User: The target is a putative pterin-4-alpha-carbinolamine dehydratase from Modestobacter: MARRILLNPDELSDALEELPEWAGDVHGIHRRVKGIDFRSAARCVTALADVAEELDHHPDVEISYGNLTVHLITHSVDGVTELDVEFARRADVHLDDAGETA

The starting binder is a nanobody, numbered sequentially along its chain: QVQLVESGGGLVQAGDSLRLSCAASGRTFDRAAMGWFRQALGKEREFVAVISWRGRNTYYTDSVKGRFTISRDNAKNTVYLQMNSLKPEDTAVYYCARLEPGIAVREPEREDFDYWGQGTQVTVSS

A model of the two together, with the target as the first chain:
């Protein structure tokens, strides 16, 4: 089970090797899905809500002008943790699906 | 100073192979993904390939898939582009570039690269 333990830059770099769609640094990571209509983005966010409930951990989400962007940081420790990486891994399933409908 | 220096270009026949090298000095390779771009005469510089810093992820433009292979040797601070089955349309100046740290490796844009080499010419005659 992933915990709210801060990643150092080397650990994050290794984690991002497994998450090639994600960008950022120890202060936050994000993934953007381009060319997605608003309804498809909303459906994707609903699916991400299930992930958020499972992990008791919630992303910051933006839907704007054909983009869906998911941002991850653990605010309580002001940094990217193993829990953010686990969220990103699970989120990719839904974000990949959403990107196909764009 | 931080510099990228390409080598291995030249004049070859269609169907031949070439291996390009890109040597980095300084801190250029510090956990950075690296890429190759090319610019044919009268055209904009276009993406060819990118490799993540650990080498697990590689991506290619469609026209070179199956013919070109990007690789890296981090102990030597060197990135390679193996170009097989070369075609006249591969004729271009090839540039090595560093992807700005923290940018996603999948589908990077030209503007996401922060250091560039001076290029090496590859000419493929028919």
């Amino acid at each position: 089970m992933a915990r709210r333990i801060l990643l150092n830059p080397d650990e994050l770099s290794d984690a991002l090797e497994e998450l090639p769609e994600w960008a950022g640094d120890v202060h936050g990571i994000h993934r953007r899905v381009k060319g997605i209509d608003f309804r498809s983005a909303a459906r994707c966010v609903t699916a991400l809500a299930d992930v958020a409930e499972e992990l008791d951990h919630h992303p910051d989400v933006e839907i704007s002008y054909g983009n869906l962007t998911v941002h991850l940081i653990t605010h309580s420790v002001d940094g990217v943790t193993e829990l953010d990486v686990e969220f990103a891994r699970r989120a990719d399933v839904h974000l990949d699906d959403a990107g196909e409908t764009a | 100073q931080v510099q990228l220096v390409e080598s291995g270009g030249g004049l070859v026949q269609a169907g031949d192979s070439l291996r390009l090298s890109c040597a980095a000095s300084g801190r250029t390779f510090d956990r950075a993904a690296m890429g190759w771009f090319r610019q044919a005469l009268g055209k904009e510089r276009e993406f060819v390939a990118v490799i993540s810093w650990r080498g697990r992820n590689t991506y290619y433009t469609d026209s070179v898939k199956g013919r070109f292979t990007i690789s890296r040797d981090n102990a030597k601070n060197t990135v390679y582009l193996q170009m097989n089955s070369l075609k006249p349309e591969d004729t271009a100046v090839y540039y090595c570039a560093r992807l700005e740290p923290g940018i996603a490796v999948r589908e990077p844009e030209r503007e996401d690269f922060d250091y560039w080499g001076q290029g090496t010419q590859v000419t493929v005659s028919s």

Expert: The structures and binding effects discussed here are all computed predictions, not measurements.

User: In the binder's CDR2, Asn57 hydrogen-bonds to the backbone of target Glu17 and rests against target Pro20. Does Asn57Tyr improve predicted binding?

Expert: No, it is predicted to be roughly neutral, so the starting design remains the running best. Tyr57 loses the hydrogen bond but still lies against Pro20, which binder Arg106 now packs against too. Packing around the proline may make up for the lost bond.

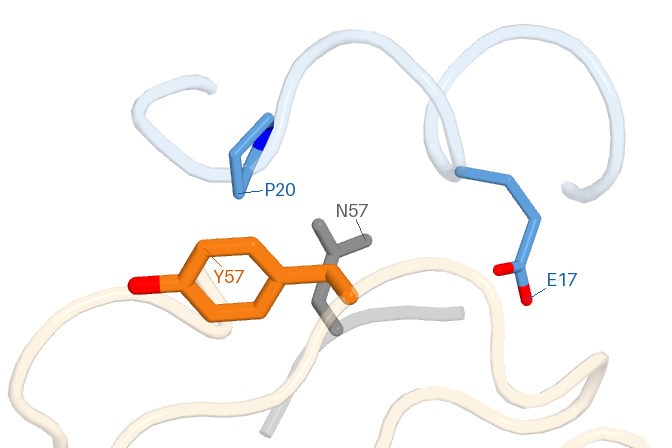
Asn57Tyr with target Glu17 and Pro20, showing the old side chain in gray, the new one in orange and target residues in blue. Here and below, any dashes link polar atoms that lie close in one sampled model; some don't hold up in repeat predictions, and the text doesn't count them.

User: Ile103, in CDR3, only grazes target Ala23. What happens to predicted affinity when Ile103Val is introduced?

Expert: Predicted affinity rises, and this variant becomes the running best. Val103 also just grazes Ala23, but contacts shift elsewhere. Binder Arg54 gains a salt bridge to target Asp10 and a hydrogen bond to its backbone. The backbone of binder Gly102 switches its hydrogen bond from target Gly24 to His30, and binder Ala104 stops packing against Ala23. The smaller side chain may let the loops settle differently.

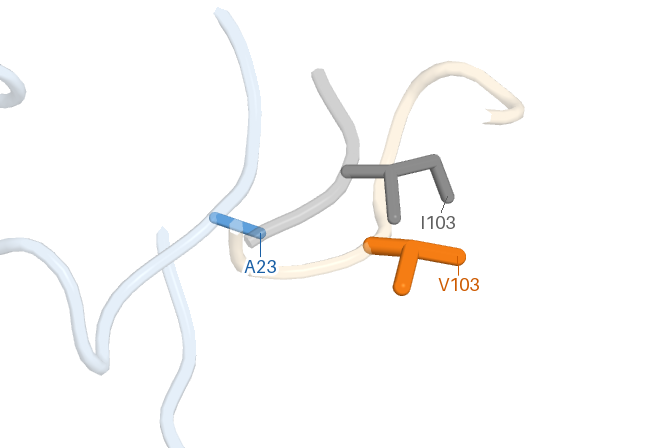
Ile103Val beside target Ala23.

User: Ser52, in CDR2, hydrogen-bonds to target Glu17. Would the Ser52Ala variant be expected to outcompete the running best?

Expert: No, it is predicted to lose by a wide margin. No reliable bound arrangement emerges, so there are no new contacts to describe. Alanine lacks only serine's hydroxyl, which suggests that the bond to Glu17 matters a great deal.

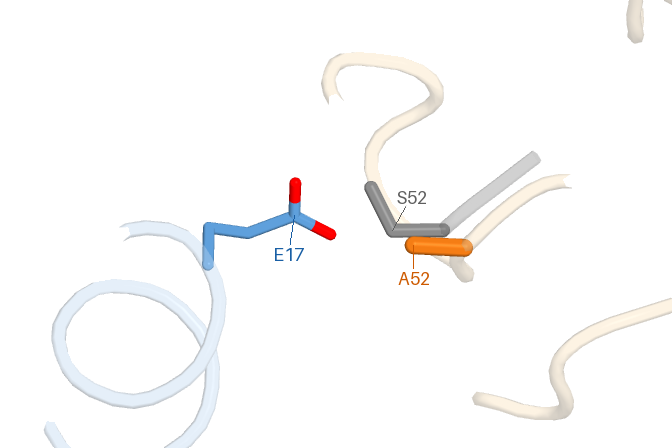
Ser52Ala beside target Glu17.

User: Arg106, in CDR3, shares a backbone hydrogen bond with target Pro20, and both packs against and forms a salt bridge with target Glu21. If the binder carried Arg106Thr, would its modelled binding get stronger?

Expert: Yes, modelled binding gets stronger, and Thr106 joins Val103 in the running best. The salt bridge and backbone bond are gone, but threonine nestles against both Pro20 and Glu21 and hydrogen-bonds to Glu21. A short polar side chain seems to fit this target loop better than a long, flexible, charged one.

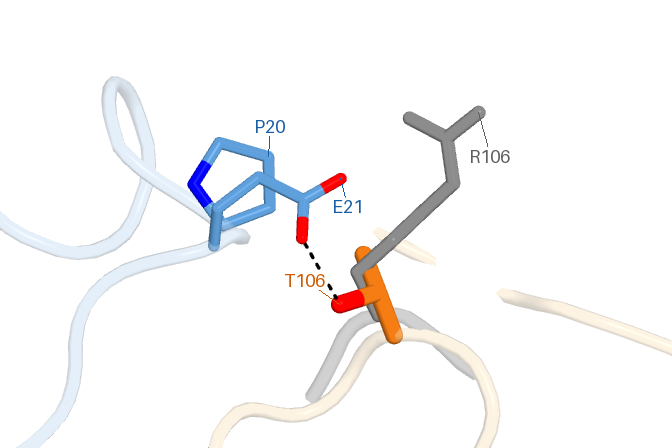
Arg106Thr with target Pro20 and Glu21.

User: Its neighbour in the binder, Val105, sits against target Pro20. I'm curious whether Val105Leu is predicted to leave the target bound more firmly than the running best does.

Expert: No, far less firmly in the prediction, so valine stays. The variant cannot be placed on the target with confidence. Leucine is also hydrophobic, but it is longer and branches farther out, so it may not fit the space beside Pro20.

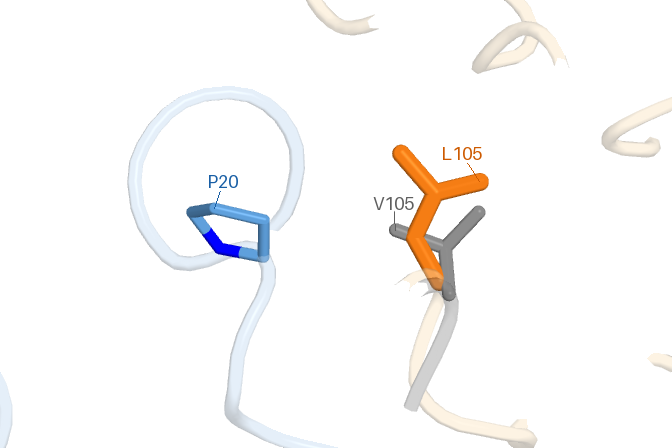
Val105Leu beside target Pro20.

User: Binder Asn57 still bonds to the backbone of target Glu17 and leans on Pro20. Does Asn57Lys improve predicted binding?

Expert: No, it makes predicted binding much worse, and asparagine is kept. No trustworthy complex results. Losing asparagine's hydrogen bond is unlikely to be the whole reason, since tyrosine does without it in the starting design. Perhaps flexible, charged lysine is a poor packing partner for the proline.

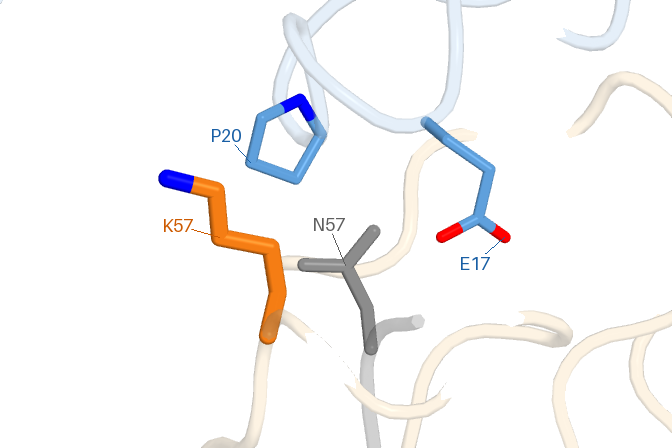
Asn57Lys with target Glu17 and Pro20.

User: Arg54, in CDR2, forms salt bridges with target Asp10 and Asp14 and hydrogen-bonds to the Asp10 backbone. It also lies against target Glu17 and bonds to it through its own backbone. What happens to computed affinity with Arg54Lys?

Expert: Computed affinity falls, so arginine stays. Lys54 keeps the contacts with Asp14 and Glu17 but loses both links to Asp10. Arginine's broad guanidinium group can probably span two aspartates a helical turn apart, whereas lysine's single amino group serves only one.

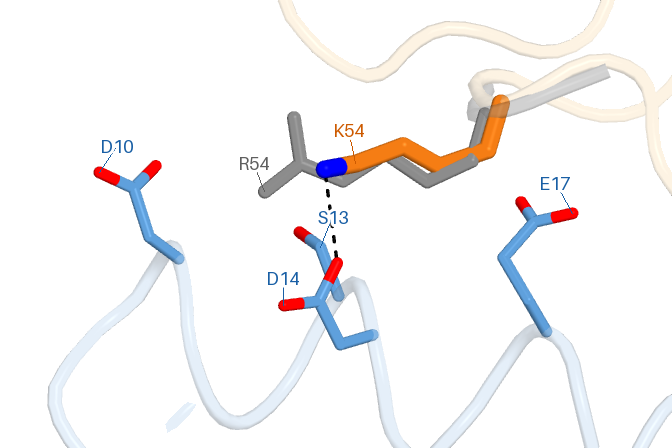
Arg54Lys with target Asp10, Ser13, Asp14 and Glu17.

User: Glu109, in CDR3, makes a salt bridge with target Lys34. Would the Glu109Arg variant be expected to outcompete the running best?

Expert: No, it is expected to lose badly, and Glu109 is retained. How the variant would dock is uncertain. Reversing the charge removes the partner of Lys34 and plausibly turns attraction into repulsion.

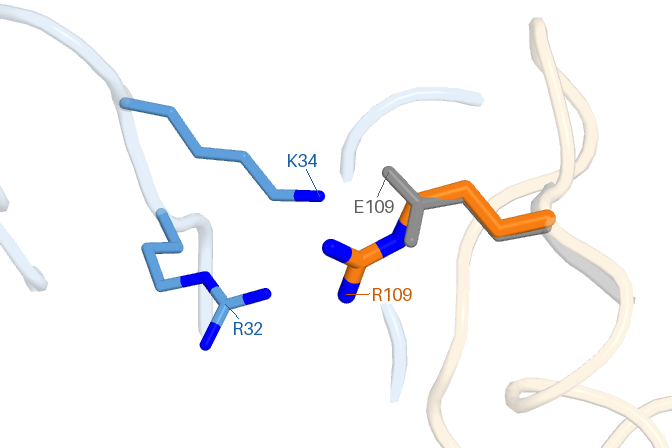
Glu109Arg, laid onto the earlier design's pose, with target Arg32 and Lys34.

User: Arg56, in CDR2, lies along target Glu17 and Glu18, with a hydrogen bond from its backbone to the first and a salt bridge to the second. If the binder carried Arg56Gly, would predicted binding get stronger?

Expert: No, it is predicted to weaken sharply, so the running best stands. The variant finds no convincing position on the target. Glycine has no side chain to supply the packing or the charge pair, and it may also loosen the loop.

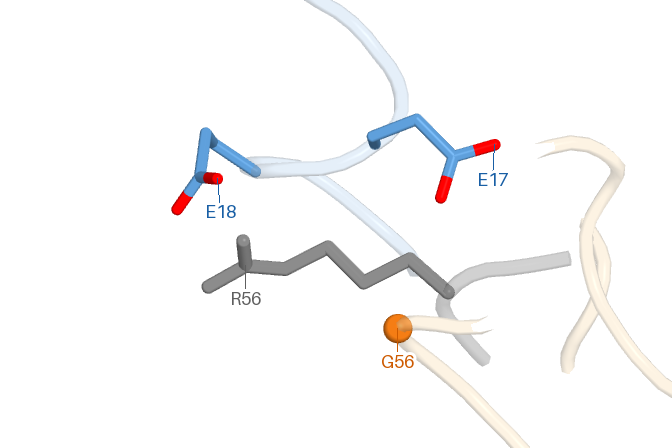
Arg56Gly with target Glu17 and Glu18.

User: Returning to binder Ser52 and its hydrogen bond to target Glu17, I'm curious whether Ser52His leaves the target bound more firmly in the prediction.

Expert: No, the predicted hold is much weaker, and serine stays. There is no dependable bound structure to inspect. Histidine can form hydrogen bonds, but its ring is probably too large to do so from where the small hydroxyl sits.

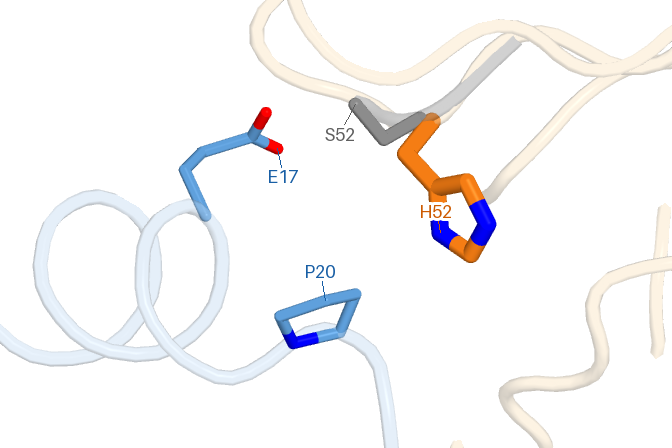
Ser52His, laid onto the earlier design's pose, with target Glu17 and Pro20.

User: Binder Arg54 bridges target Asp10 and Asp14 while also contacting Glu17. Does Arg54Glu improve modelled binding?

Expert: No, modelled binding is far worse, and the mutation is dropped. No clear binding mode appears. Glutamate would put a negative charge among three acidic target residues, which likely explains why it costs more than lysine, where the positive charge survives.

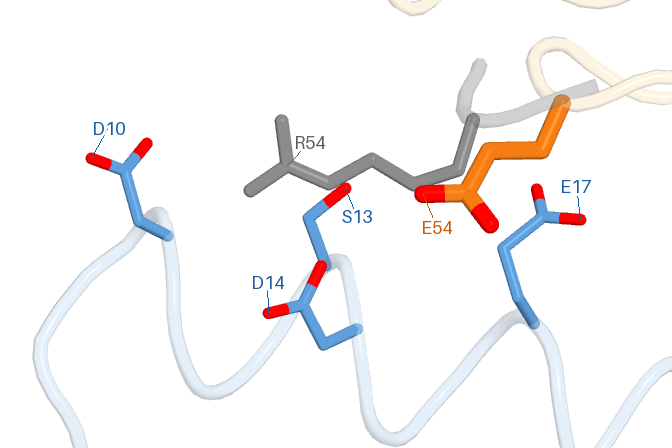
Arg54Glu with target Asp10, Ser13, Asp14 and Glu17.

User: Binder Ser52 offers a neutral hydroxyl to acidic target Glu17. What happens to predicted affinity when Ser52Arg is introduced?

Expert: Predicted affinity falls steeply, so Ser52 remains. This variant also lacks a credible placement. Arginine could in principle pair with glutamate, but its bulk probably gets in the way. Taken with alanine and histidine, it suggests that this position needs both small size and a hydrogen-bonding group.

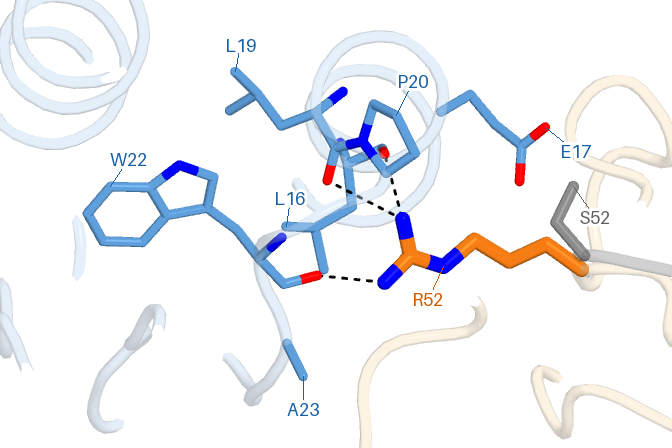
Ser52Arg with target Leu16, Glu17, Leu19, Pro20, Trp22 and Ala23.

User: Gly55, in CDR2, makes only glancing contact with target Glu17. Would the Gly55Tyr variant be predicted to outcompete the running best?

Expert: No, it is predicted to fall far behind, and glycine is kept. The complex is too uncertain to read contacts from. A large ring might crowd the target helix, or the loop might need a backbone shape that glycine adopts most easily.

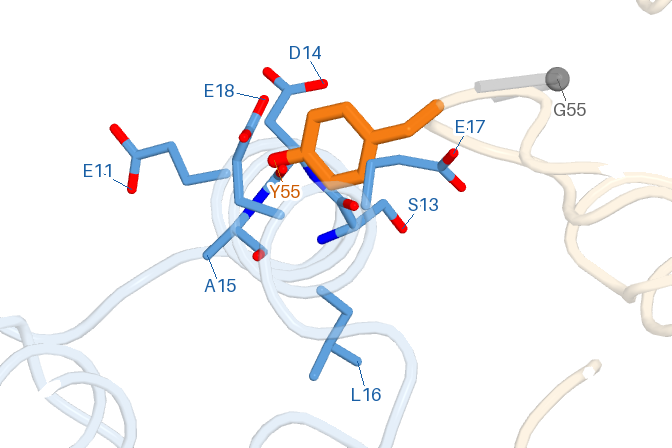
Gly55Tyr, laid onto the earlier design's pose, with target residues including Ser13, Asp14, Glu17 and Glu18.

User: If the binder carried Gly55Ala at that same spot skimming target Glu17, would computed binding get stronger?

Expert: No, computed binding weakens greatly, so glycine stays. Ala55 still only skims Glu17, while binder Arg54 loses its hydrogen bond to the backbone of target Asp10. That small change hardly explains so large a drop. Since even a methyl group is costly, glycine's backbone freedom may be what matters.

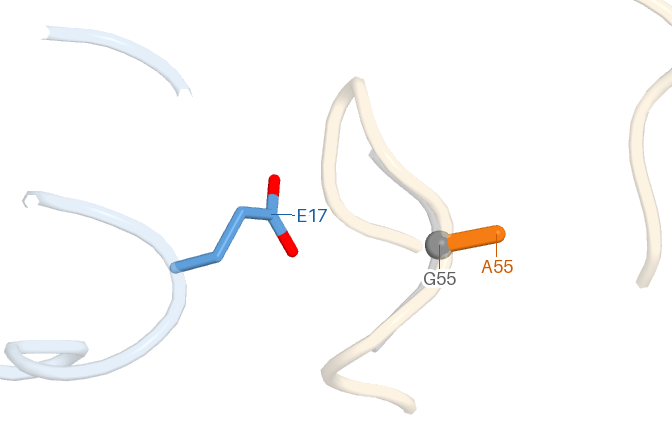
Gly55Ala beside target Glu17.

User: Binder Asn57 has its bond to the target's Glu17 backbone and its packing against Pro20. I'm curious whether Asn57Ser gives a firmer predicted hold than the running best.

Expert: No, the predicted hold is much looser, and Asn57 stays. Serine scarcely reaches either residue, and binder Arg54 again loses its bond to the backbone of target Asp10. Tyrosine, which keeps the Pro20 packing, is tolerated in the starting design, so the lost packing may matter more than the lost Glu17 bond.

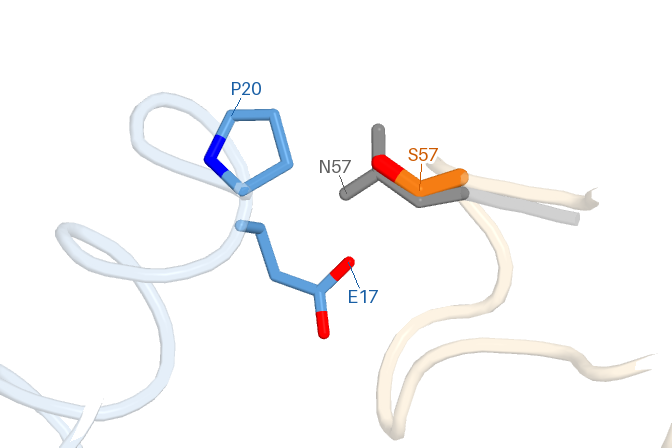
Asn57Ser with target Glu17 and Pro20.

User: Trp53, in CDR2, hydrogen-bonds through its backbone to target Glu17. Does Trp53Tyr improve predicted binding?

Expert: Yes, predicted binding improves, and Tyr53 enters the running best. It keeps the backbone bond and adds packing against target Ser13. The smaller aromatic ring may sit more snugly against the helix.

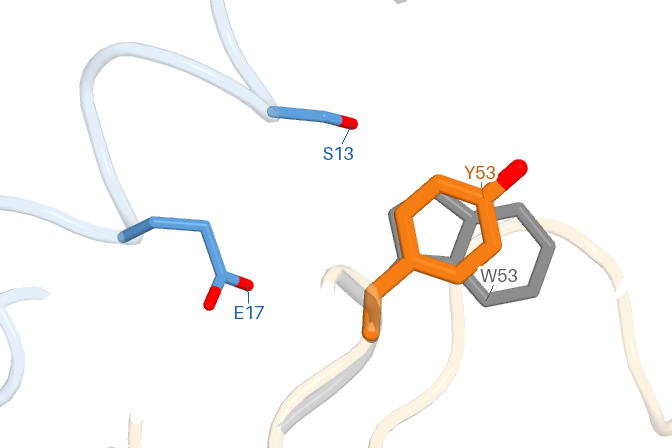
Trp53Tyr with target Ser13 and Glu17.

User: Which design is best overall?

Expert: The Trp53Tyr/Ile103Val/Arg106Thr variant is predicted to bind far better than the start, though confidence in its modelled interface is only moderate.

Its sequence is: QVQLVESGGGLVQAGDSLRLSCAASGRTFDRAAMGWFRQALGKEREFVAVISYRGRNTYYTDSVKGRFTISRDNAKNTVYLQMNSLKPEDTAVYYCARLEPGVAVTEPEREDFDYWGQGTQVTVSS

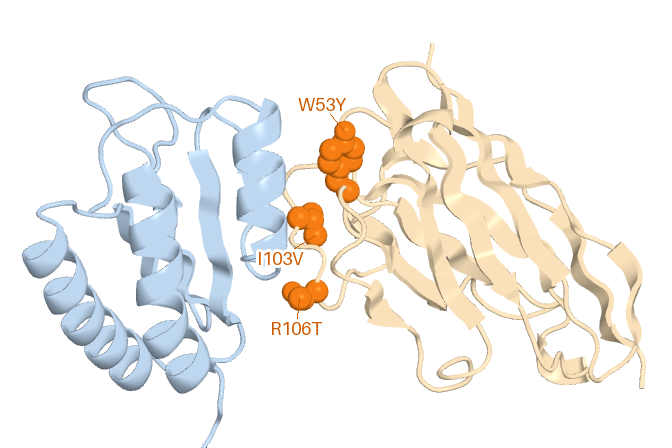
The whole final complex, with the target pale blue, the binder pale orange and the Trp53Tyr/Ile103Val/Arg106Thr side chains as orange spheres.

User: What does this target want from a binder?

Expert: The predictions favor a CDR2 matched to the target's acidic helix. Binder Arg54 spans target Asp10 and Asp14, Arg56 pairs with target Glu18, and the small hydroxyl of Ser52 joins the loop's backbone in holding target Glu17. Tyrosine suits binder position 53, glycine suits 55, and asparagine at 57 reaches both target Glu17 and Pro20. In CDR1, Arg31 also contacts target Pro9 and Asp10, though no variant tests it.

In CDR3, they favor compact side chains: valine at 103, valine at 105 against target Pro20, and threonine at 106 against target Pro20 and Glu21. Glutamate is preferred to arginine at binder position 109, although its salt bridge to target Lys34 is absent from the final model.

They argue against reversing the charge at binder positions 54 or 109, replacing Arg54 with lysine, stripping the side chain from Arg56, and putting lysine or serine at 57. They also disfavor removing the hydroxyl at 52 and adding bulk at 52, 55 or 105.